An arginine on one of the target's helices sits at the heart of this binding site, with aromatic side chains to one side and a strand edge to the other. The target is a RelE/ParE family toxin of a type II toxin-antitoxin system from Acidobacteriota, and the binder is a nanobody. All structures and binding effects here are computed, not measured.

Target sequence: MKRFAVEFTEKAIADLDASFEWGCEFWGAEQAAKWYFEMRDRIMEQLILAPLACPLAPQQDLYAAETRVLVIGRYNVLFHVHGKLVSILHIRGPFRER

Starting nanobody: QVQLQESGGGLVQAGGSLRLSCAASGRTFSIFEMGWFRQAPGTEREFVAAILWRVGYPYYADSVKGRFTISIDKAKNTVYLQMNSLKPEDTAVYYCAANLLRGSTIGYGYWGQGTQVTVSS

Predicted complex (target, then binder):
Amino acid sequence: MKRFAVEFTEKAIADLDASFEWGCEFWGAEQAAKWYFEMRDRIMEQLILAPLACPLAPQQDLYAAETRVLVIGRYNVLFHVHGKLVSILHIRGPFRER
Amino acid sequence: QVQLQESGGGLVQAGGSLRLSCAASGRTFSIFEMGWFRQAPGTEREFVAAILWRVGYPYYADSVKGRFTISIDKAKNTVYLQMNSLKPEDTAVYYCAANLLRGSTIGYGYWGQGTQVTVSS
């Protein structure tokens, strides 16, 4: 099975970092670091192998291109697939509007 | 892609100190973590220390805790390994490596050429 190349955009990286900072405040640095590493690994593992198994995000009209979602706990990972490239756009956690 | 260049190796007496540097270039915004590994002749390559690039969280092999400190200067895209209280068993080629937020595999995919550290008794 051919693998996809997965890339976090700068916005997705910023989302991940912001959630890490929140985690440091409420969980402590050690637990936030474990979460940070686990999120990266789970995202990469799924999207390298089977990004097209992830469902389309609702309300496709809101996006510039076909957008899929990977759900990890309370986090939604929004991404595009173009050929063999996966571009991760956003990582939206439970505190997006909160 | 990322390119890595180590420097700072050399010969030092036991009990002494050295600082290794690793300059990164290319798609450095994609770096997830930077690590230092070492290999002595006839041995397997061994983890030494790593740091989560963007958030600055460090971690160490047990054999170097309290003696080595990893740090970053993101403005210079450079990671450092400060090695104190050096012992002859720290003698090895030290490699800088990068693990990125991109690729089709997980793990350290980018490596420097290595820098020799020799600790004499």

Numbering runs sequentially along each chain, not by an antibody scheme, and residues are the nanobody's unless assigned to the target. Each variant is made from and compared with the current lead, initially the starting nanobody. Replacements carry forward only where stated.

## Variant 1

Phe32 lies against target Tyr36, Phe37 and Arg40, and Glu33 against the same Phe37. Arg54 touches target Ile13 and salt-bridges target Asp17. Are F32Y, E33Y and R54K likely to hurt the interaction?

Result: Yes, the predicted harm is large. No reliable binding arrangement emerges, so the cause is unclear.

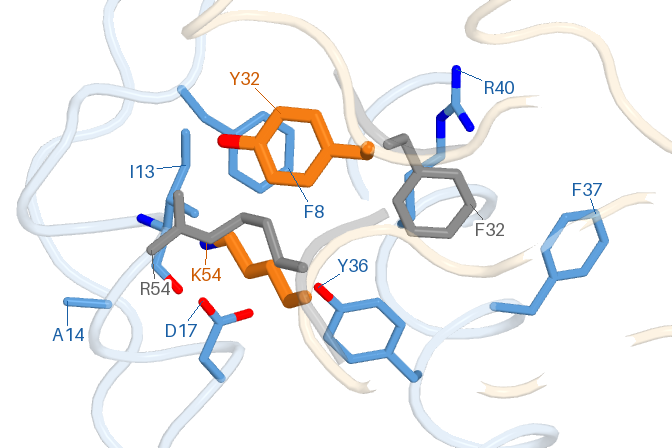
F32Y and R54K overlaid on the current lead's pose, with old side chains gray, new ones orange and target residues, including Asp17, Tyr36 and Phe37, blue. Only one of the repeated predictions is pictured each time, with dashes for its possible hydrogen bonds; the discussion ignores those that don't recur across predictions.

## Variant 2

In CDR1, Arg27 salt-bridges target Glu7, while Phe32 meets target Tyr36, Phe37 and Arg40. Is R27K with F32V affinity-enhancing, affinity-reducing or neutral?

Result: Affinity-reducing, as modelled. Lys27 finds no lasting partner, and Val32 touches target Ile13 instead. Valine is probably too short to cover the aromatic patch, and a new salt bridge from Glu33 to target Arg40 does not compensate.

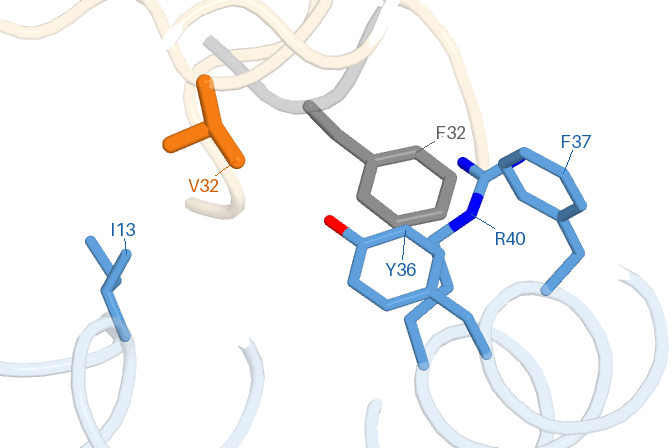
F32V with target Ile13, Tyr36, Phe37 and Arg40.

## Variant 3

Arg54 pairs with target Asp17, and Gly103 in CDR3 shares a backbone hydrogen bond with target Val6. Do R54K and G103Y compromise binding?

Result: Yes, predicted binding is severely compromised. The nanobody cannot be placed with confidence. Tyrosine might crowd the strand edge, but neither replacement is tested alone.

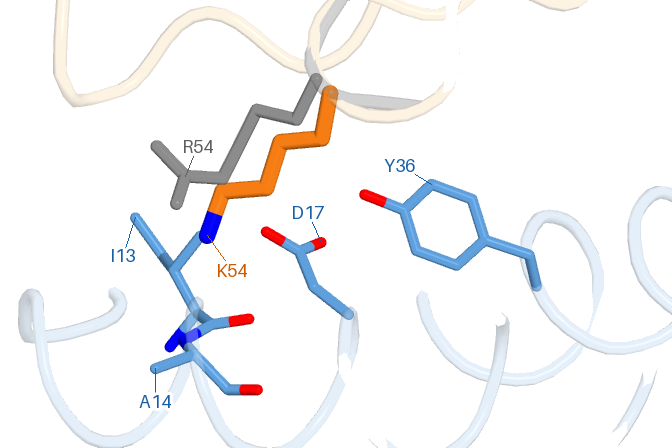
R54K overlaid on the current lead's pose, near target Ile13 and Asp17.

## Variant 4

Leu52 in CDR2 touches target Tyr36, and Ile106 in CDR3 rests on target Met44 and Glu45. Do L52N and I106V bring stronger binding?

Result: No, computed binding weakens greatly. Both positions keep their partners and Val106 adds target Asp41, but other contacts vanish, including that of Leu101 with target Arg40. Less hydrophobic surface may loosen the fit.

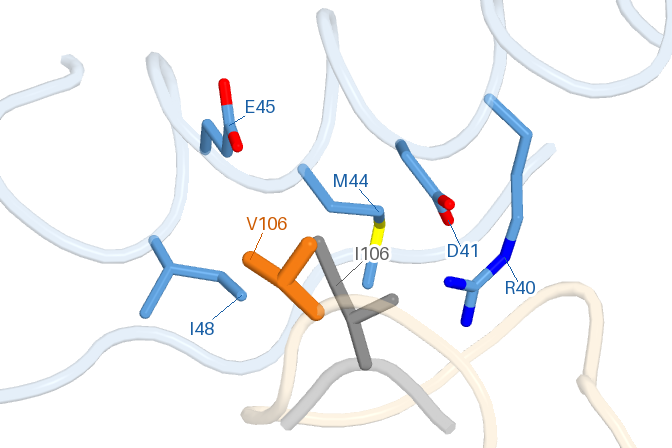
I106V with target Asp41, Met44 and Glu45.

## Variant 5

Tyr57 in CDR2 covers target Ala29, Glu30 and Ala33. In CDR3, Thr105 grazes target Met44 and Ile48, while Gly107 has no consistent contact. Would Y57N, T105I and G107P hurt the interaction?

Result: Yes, a large loss is predicted, with no dependable pose. Removing the ring or constraining CDR3 with proline could be responsible.

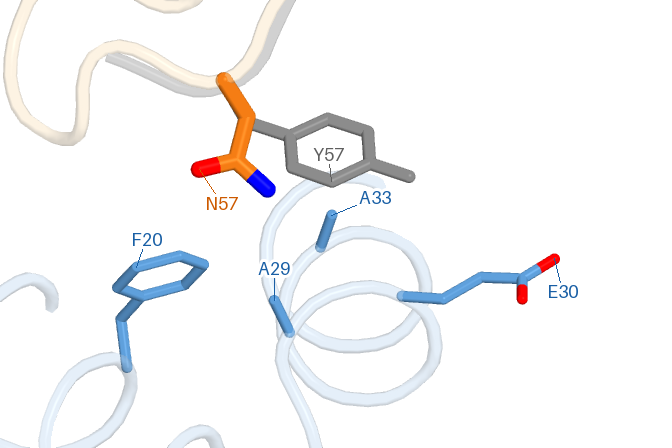
Y57N overlaid on the current lead's pose, near target Ala29, Glu30 and Ala33.

## Variant 6

Leu52 touches target Tyr36, and Leu101 nestles among target Phe8, Ile13 and Arg40. The backbones of Leu101 and Gly103 bond to the target strand. Do L52K, L101G and G103S enhance affinity, reduce it or leave it alone?

Result: They sharply reduce predicted affinity. The binding arrangement is uncertain, though deleting the Leu101 side chain plausibly leaves a hydrophobic gap.

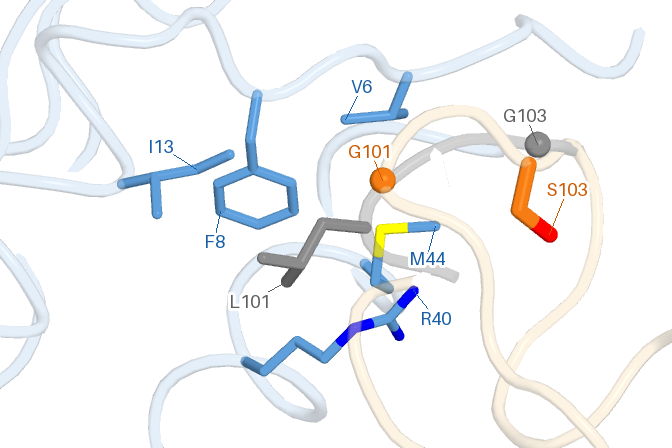
L101G and G103S with target Val6, Phe8 and Ile13.

## Variant 7

Ser30 in CDR1 only brushes target Ile13, and Ser104 in CDR3 makes a backbone hydrogen bond to target Arg3. Do S30L and S104E compromise binding?

Result: They don't; they strengthen predicted binding, and this variant becomes the current lead. Leu30 rests against target Glu7, Glu104 keeps the backbone bond and adds target Ala5, and Leu52 gains target Ala33. The longer side chains probably cover more surface, though neither can be credited alone.

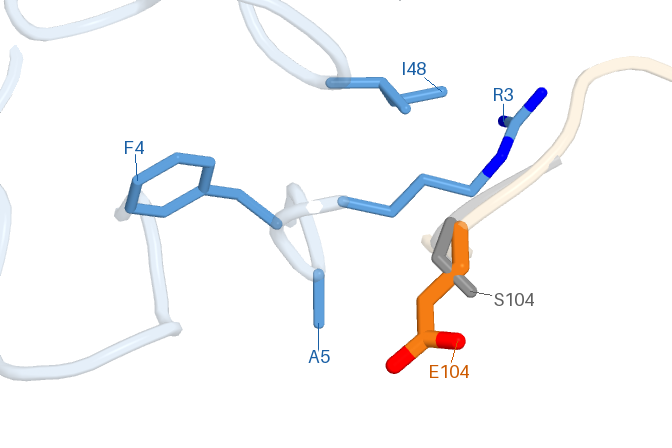
S104E with target Arg3 and Ala5.

## Variant 8

Pro58 in CDR2 has no stable target contact. In CDR3, Asn99 hydrogen-bonds to target Arg40, and Arg102 salt-bridges target Glu7. Do P58T, N99D and R102S bring stronger binding?

Result: Yes, stronger binding is predicted, and all three join the current lead. Asp99 forms a salt bridge with target Arg40, Ser102 touches target Glu7 without the charge pair, and Thr58 stays off the interface. The new salt bridge may outweigh the lost one, but the effects are not separated.

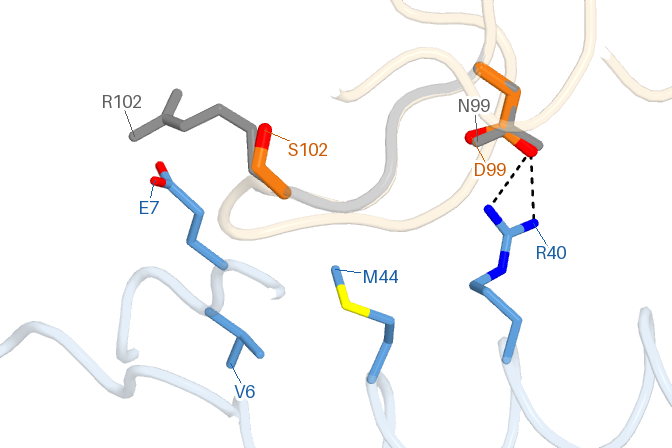
R102S and N99D with target Glu7 and Arg40.

## Variant 9

Phe29 in CDR1 leans on target Glu10, and Gly103 bonds to the backbone of target Val6. Are F29S and G103H likely to hurt the interaction?

Result: Yes, modelled binding suffers badly. Ser29 disengages, while His103 touches target Ala5, Val6 and Ile48 and hydrogen-bonds to that valine's backbone. Arg27 and Leu30 lose target Glu7, and Leu101 loses its backbone bond to target Phe8, suggesting a shift along the strand.

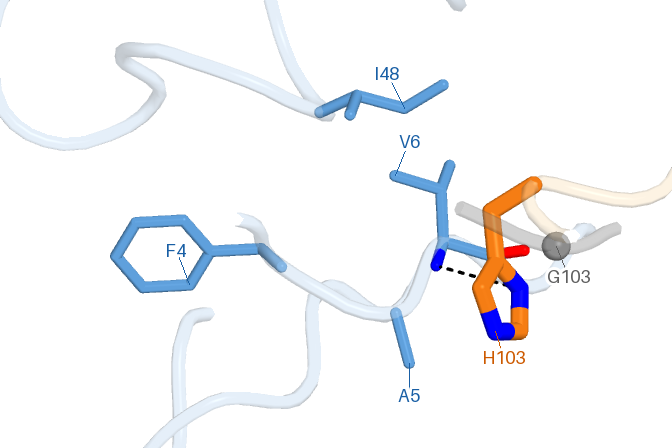
G103H with target Ala5, Val6 and Ile48.

## Variant 10

Leu101 sits among target Phe8, Ile13 and Arg40, and Gly103 pairs with target Val6. Is L101N with G103L affinity-enhancing, affinity-reducing or neutral?

Result: Strongly affinity-reducing, by prediction. Both backbone bonds survive and Leu103 reaches target Met44 and Ile48, but Asn101 keeps only target Phe8. A polar amide seems a poor match for this largely hydrophobic spot.

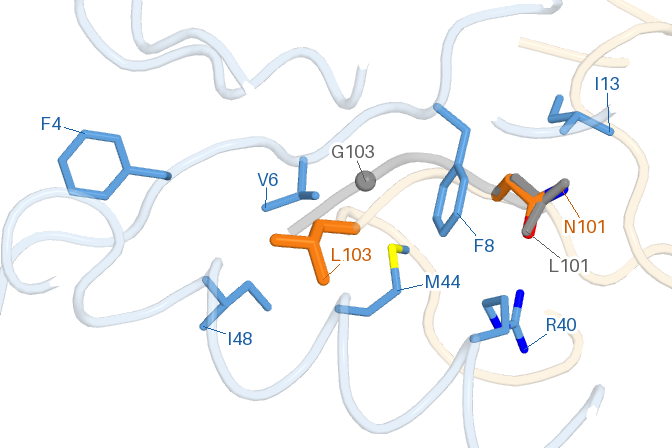
L101N and G103L with target Val6, Phe8, Ile13 and Met44.

## Variant 11

Phe32 and Leu52 both touch target Tyr36 and Phe37, and Phe32 also meets target Arg40. Do F32Y and L52Y compromise binding?

Result: Yes, computed binding is compromised. Tyr32 loses target Phe37, Tyr52 loses target Tyr36, and Tyr57 loses target Glu30. The aromatic patch may lack room for both larger side chains.

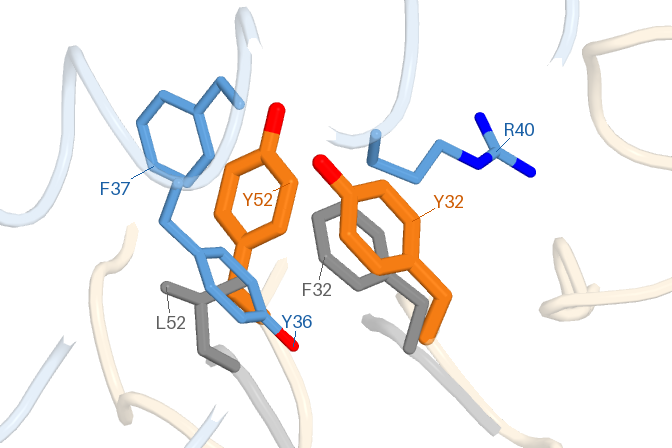
F32Y and L52Y with target Tyr36, Phe37 and Arg40.

## Variant 12

Phe29 touches target Glu10, Phe32 the aromatic patch, and Ser102 target Glu7. Do F29I, F32T and S102T strengthen binding over the current lead?

Result: No, predicted binding falls steeply, and no trustworthy pose remains. Losing two CDR1 rings is a plausible cause.

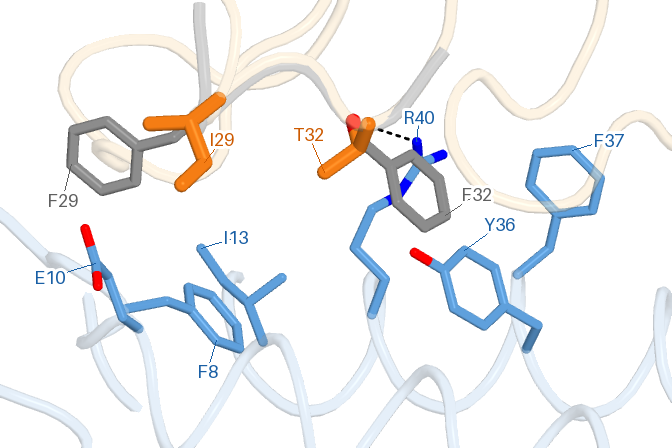
F32T and F29I with target Glu10, Tyr36 and Phe37.

## Variant 13

Phe32 covers the aromatic patch, Arg54 pairs with target Asp17, and Ile106 lies on target Asp41, Met44 and Glu45. Would F32D, R54L and I106R hurt the interaction?

Result: Yes, the expected damage is severe. The modelled complex is too uncertain to read, but placing a charge against aromatic rings while removing a salt bridge is probably costly.

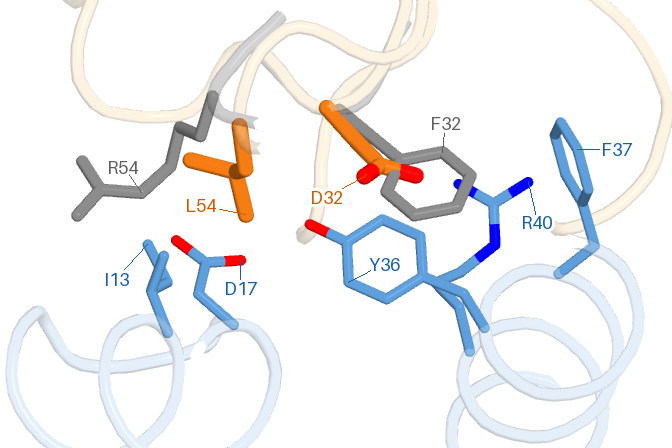
R54L and F32D overlaid on the current lead's pose, near target Asp17, Tyr36 and Phe37.

## Variant 14

Leu30 and Ser102 both touch target Glu7, and Ile106 meets target Asp41, Met44 and Glu45. Do L30E, S102T and I106R enhance, reduce or preserve affinity?

Result: They greatly reduce predicted affinity. Thr102 and Arg106 keep the same partners, but Glu30 disengages, perhaps repelled by target Glu7. Arg27 loses its salt bridge, and Leu101 loses both its strand bond and its contact with target Arg40.

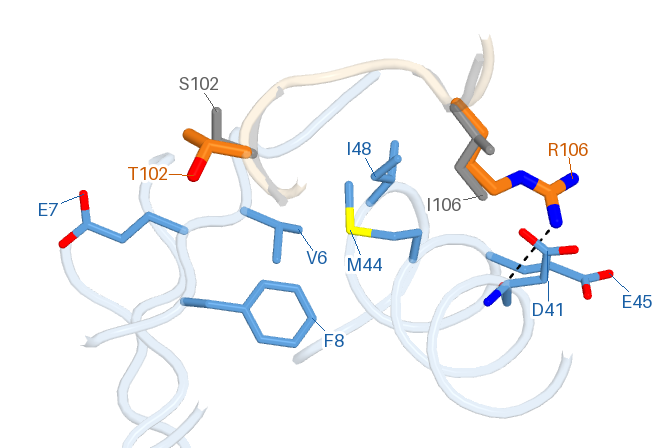
I106R and S102T with target Glu7, Asp41, Met44 and Glu45.

## Variant 15

Glu33 touches target Phe37, while Glu104 meets target Ala5 and has a backbone bond to target Arg3. Do E33Y and E104V compromise binding?

Result: Yes, modelled binding is weaker. Both positions retain their contacts, and only Val55 loses one, with target Asp17. The contacts do not readily explain the decline.

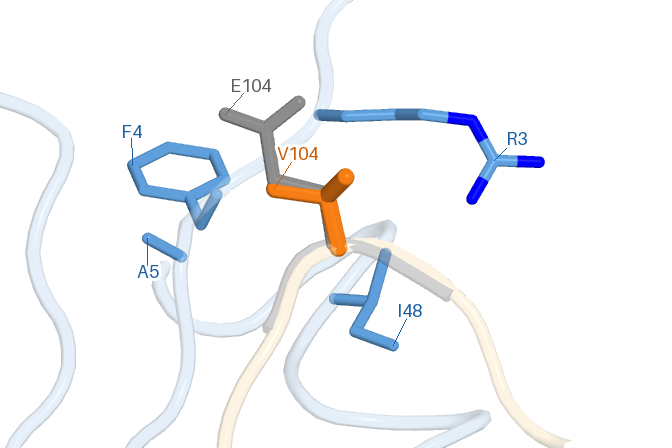
E104V with target Arg3 and Ala5.

## Variant 16

Leu101 fits against target Phe8, Ile13 and Arg40, and Glu104 against target Ala5. Do L101V and E104D bring stronger binding?

Result: No, binding is predicted to weaken. Val101 keeps every partner, while Asp104 keeps its backbone bond but loses target Ala5. Each side chain is a carbon smaller and probably fits less snugly.

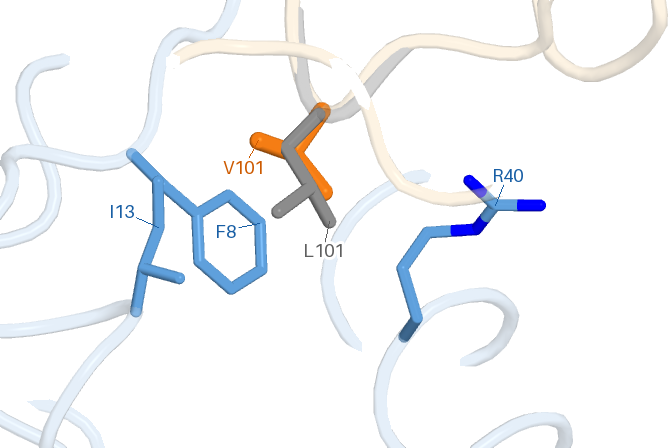
L101V with target Phe8, Ile13 and Arg40.

## Variant 17

Leu30 touches target Glu7, Tyr59 in CDR2 touches target Phe37, and Leu101 meets target Phe8, Ile13 and Arg40. Are L30Y, Y59L and L101R likely to hurt the interaction?

Result: Yes, predicted binding is far weaker. Tyr30 adds a hydrogen bond to target Glu7, and Leu59 keeps its partner. Arg101 salt-bridges target Asp17 and hydrogen-bonds to target Tyr36, but gives up target Arg40 and the backbone bond to target Phe8. The new polar contacts apparently cannot replace leucine's fit.

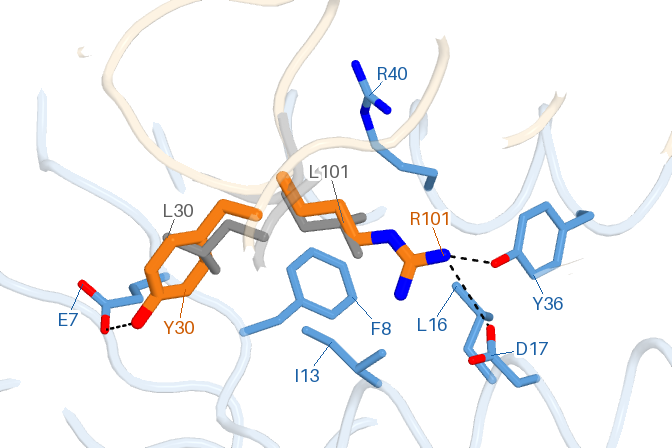
L101R and L30Y with target Glu7, Phe8, Asp17 and Tyr36.

## Which design comes out best?

Variant 8, carrying S30L, P58T, N99D, R102S and S104E, is the best overall. It is predicted to bind far better than the starting nanobody, with a confidently modelled interface.

Final sequence: QVQLQESGGGLVQAGGSLRLSCAASGRTFLIFEMGWFRQAPGTEREFVAAILWRVGYTYYADSVKGRFTISIDKAKNTVYLQMNSLKPEDTAVYYCAADLLSGETIGYGYWGQGTQVTVSS

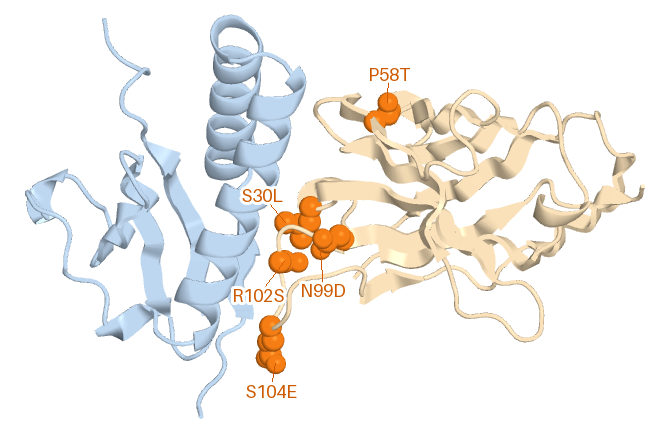
The final complex, with the target pale blue, the nanobody pale orange and side chains that differ from the start as orange spheres.

## What does this target want from a binder?

The predictions favor a CDR3 whose backbone pairs with the target strand at Val6 and Phe8, with hydrophobic Leu101 beside target Ile13, glycine at 103, and Ile106 over target Met44. They also favor aspartate at 99 facing target Arg40, glutamate at 104 reaching target Ala5, and leucine at 30 beside target Glu7.

Along the helices, the preferred designs keep nonpolar Phe32 and Leu52 on target Tyr36 and Phe37, and the Tyr57 ring over target Ala29 and Ala33. Arg27 and Arg54 supply positive partners for target Glu7 and Asp17.

Because the replacements come in groups, each preference is an inference. The predictions argue against a side chain at 103, a smaller or polar residue at 101, an acid at 30, and replacing Phe32. Extra contacts do not appear to pay when they cost the backbone pairing or the hydrophobic fit beside it.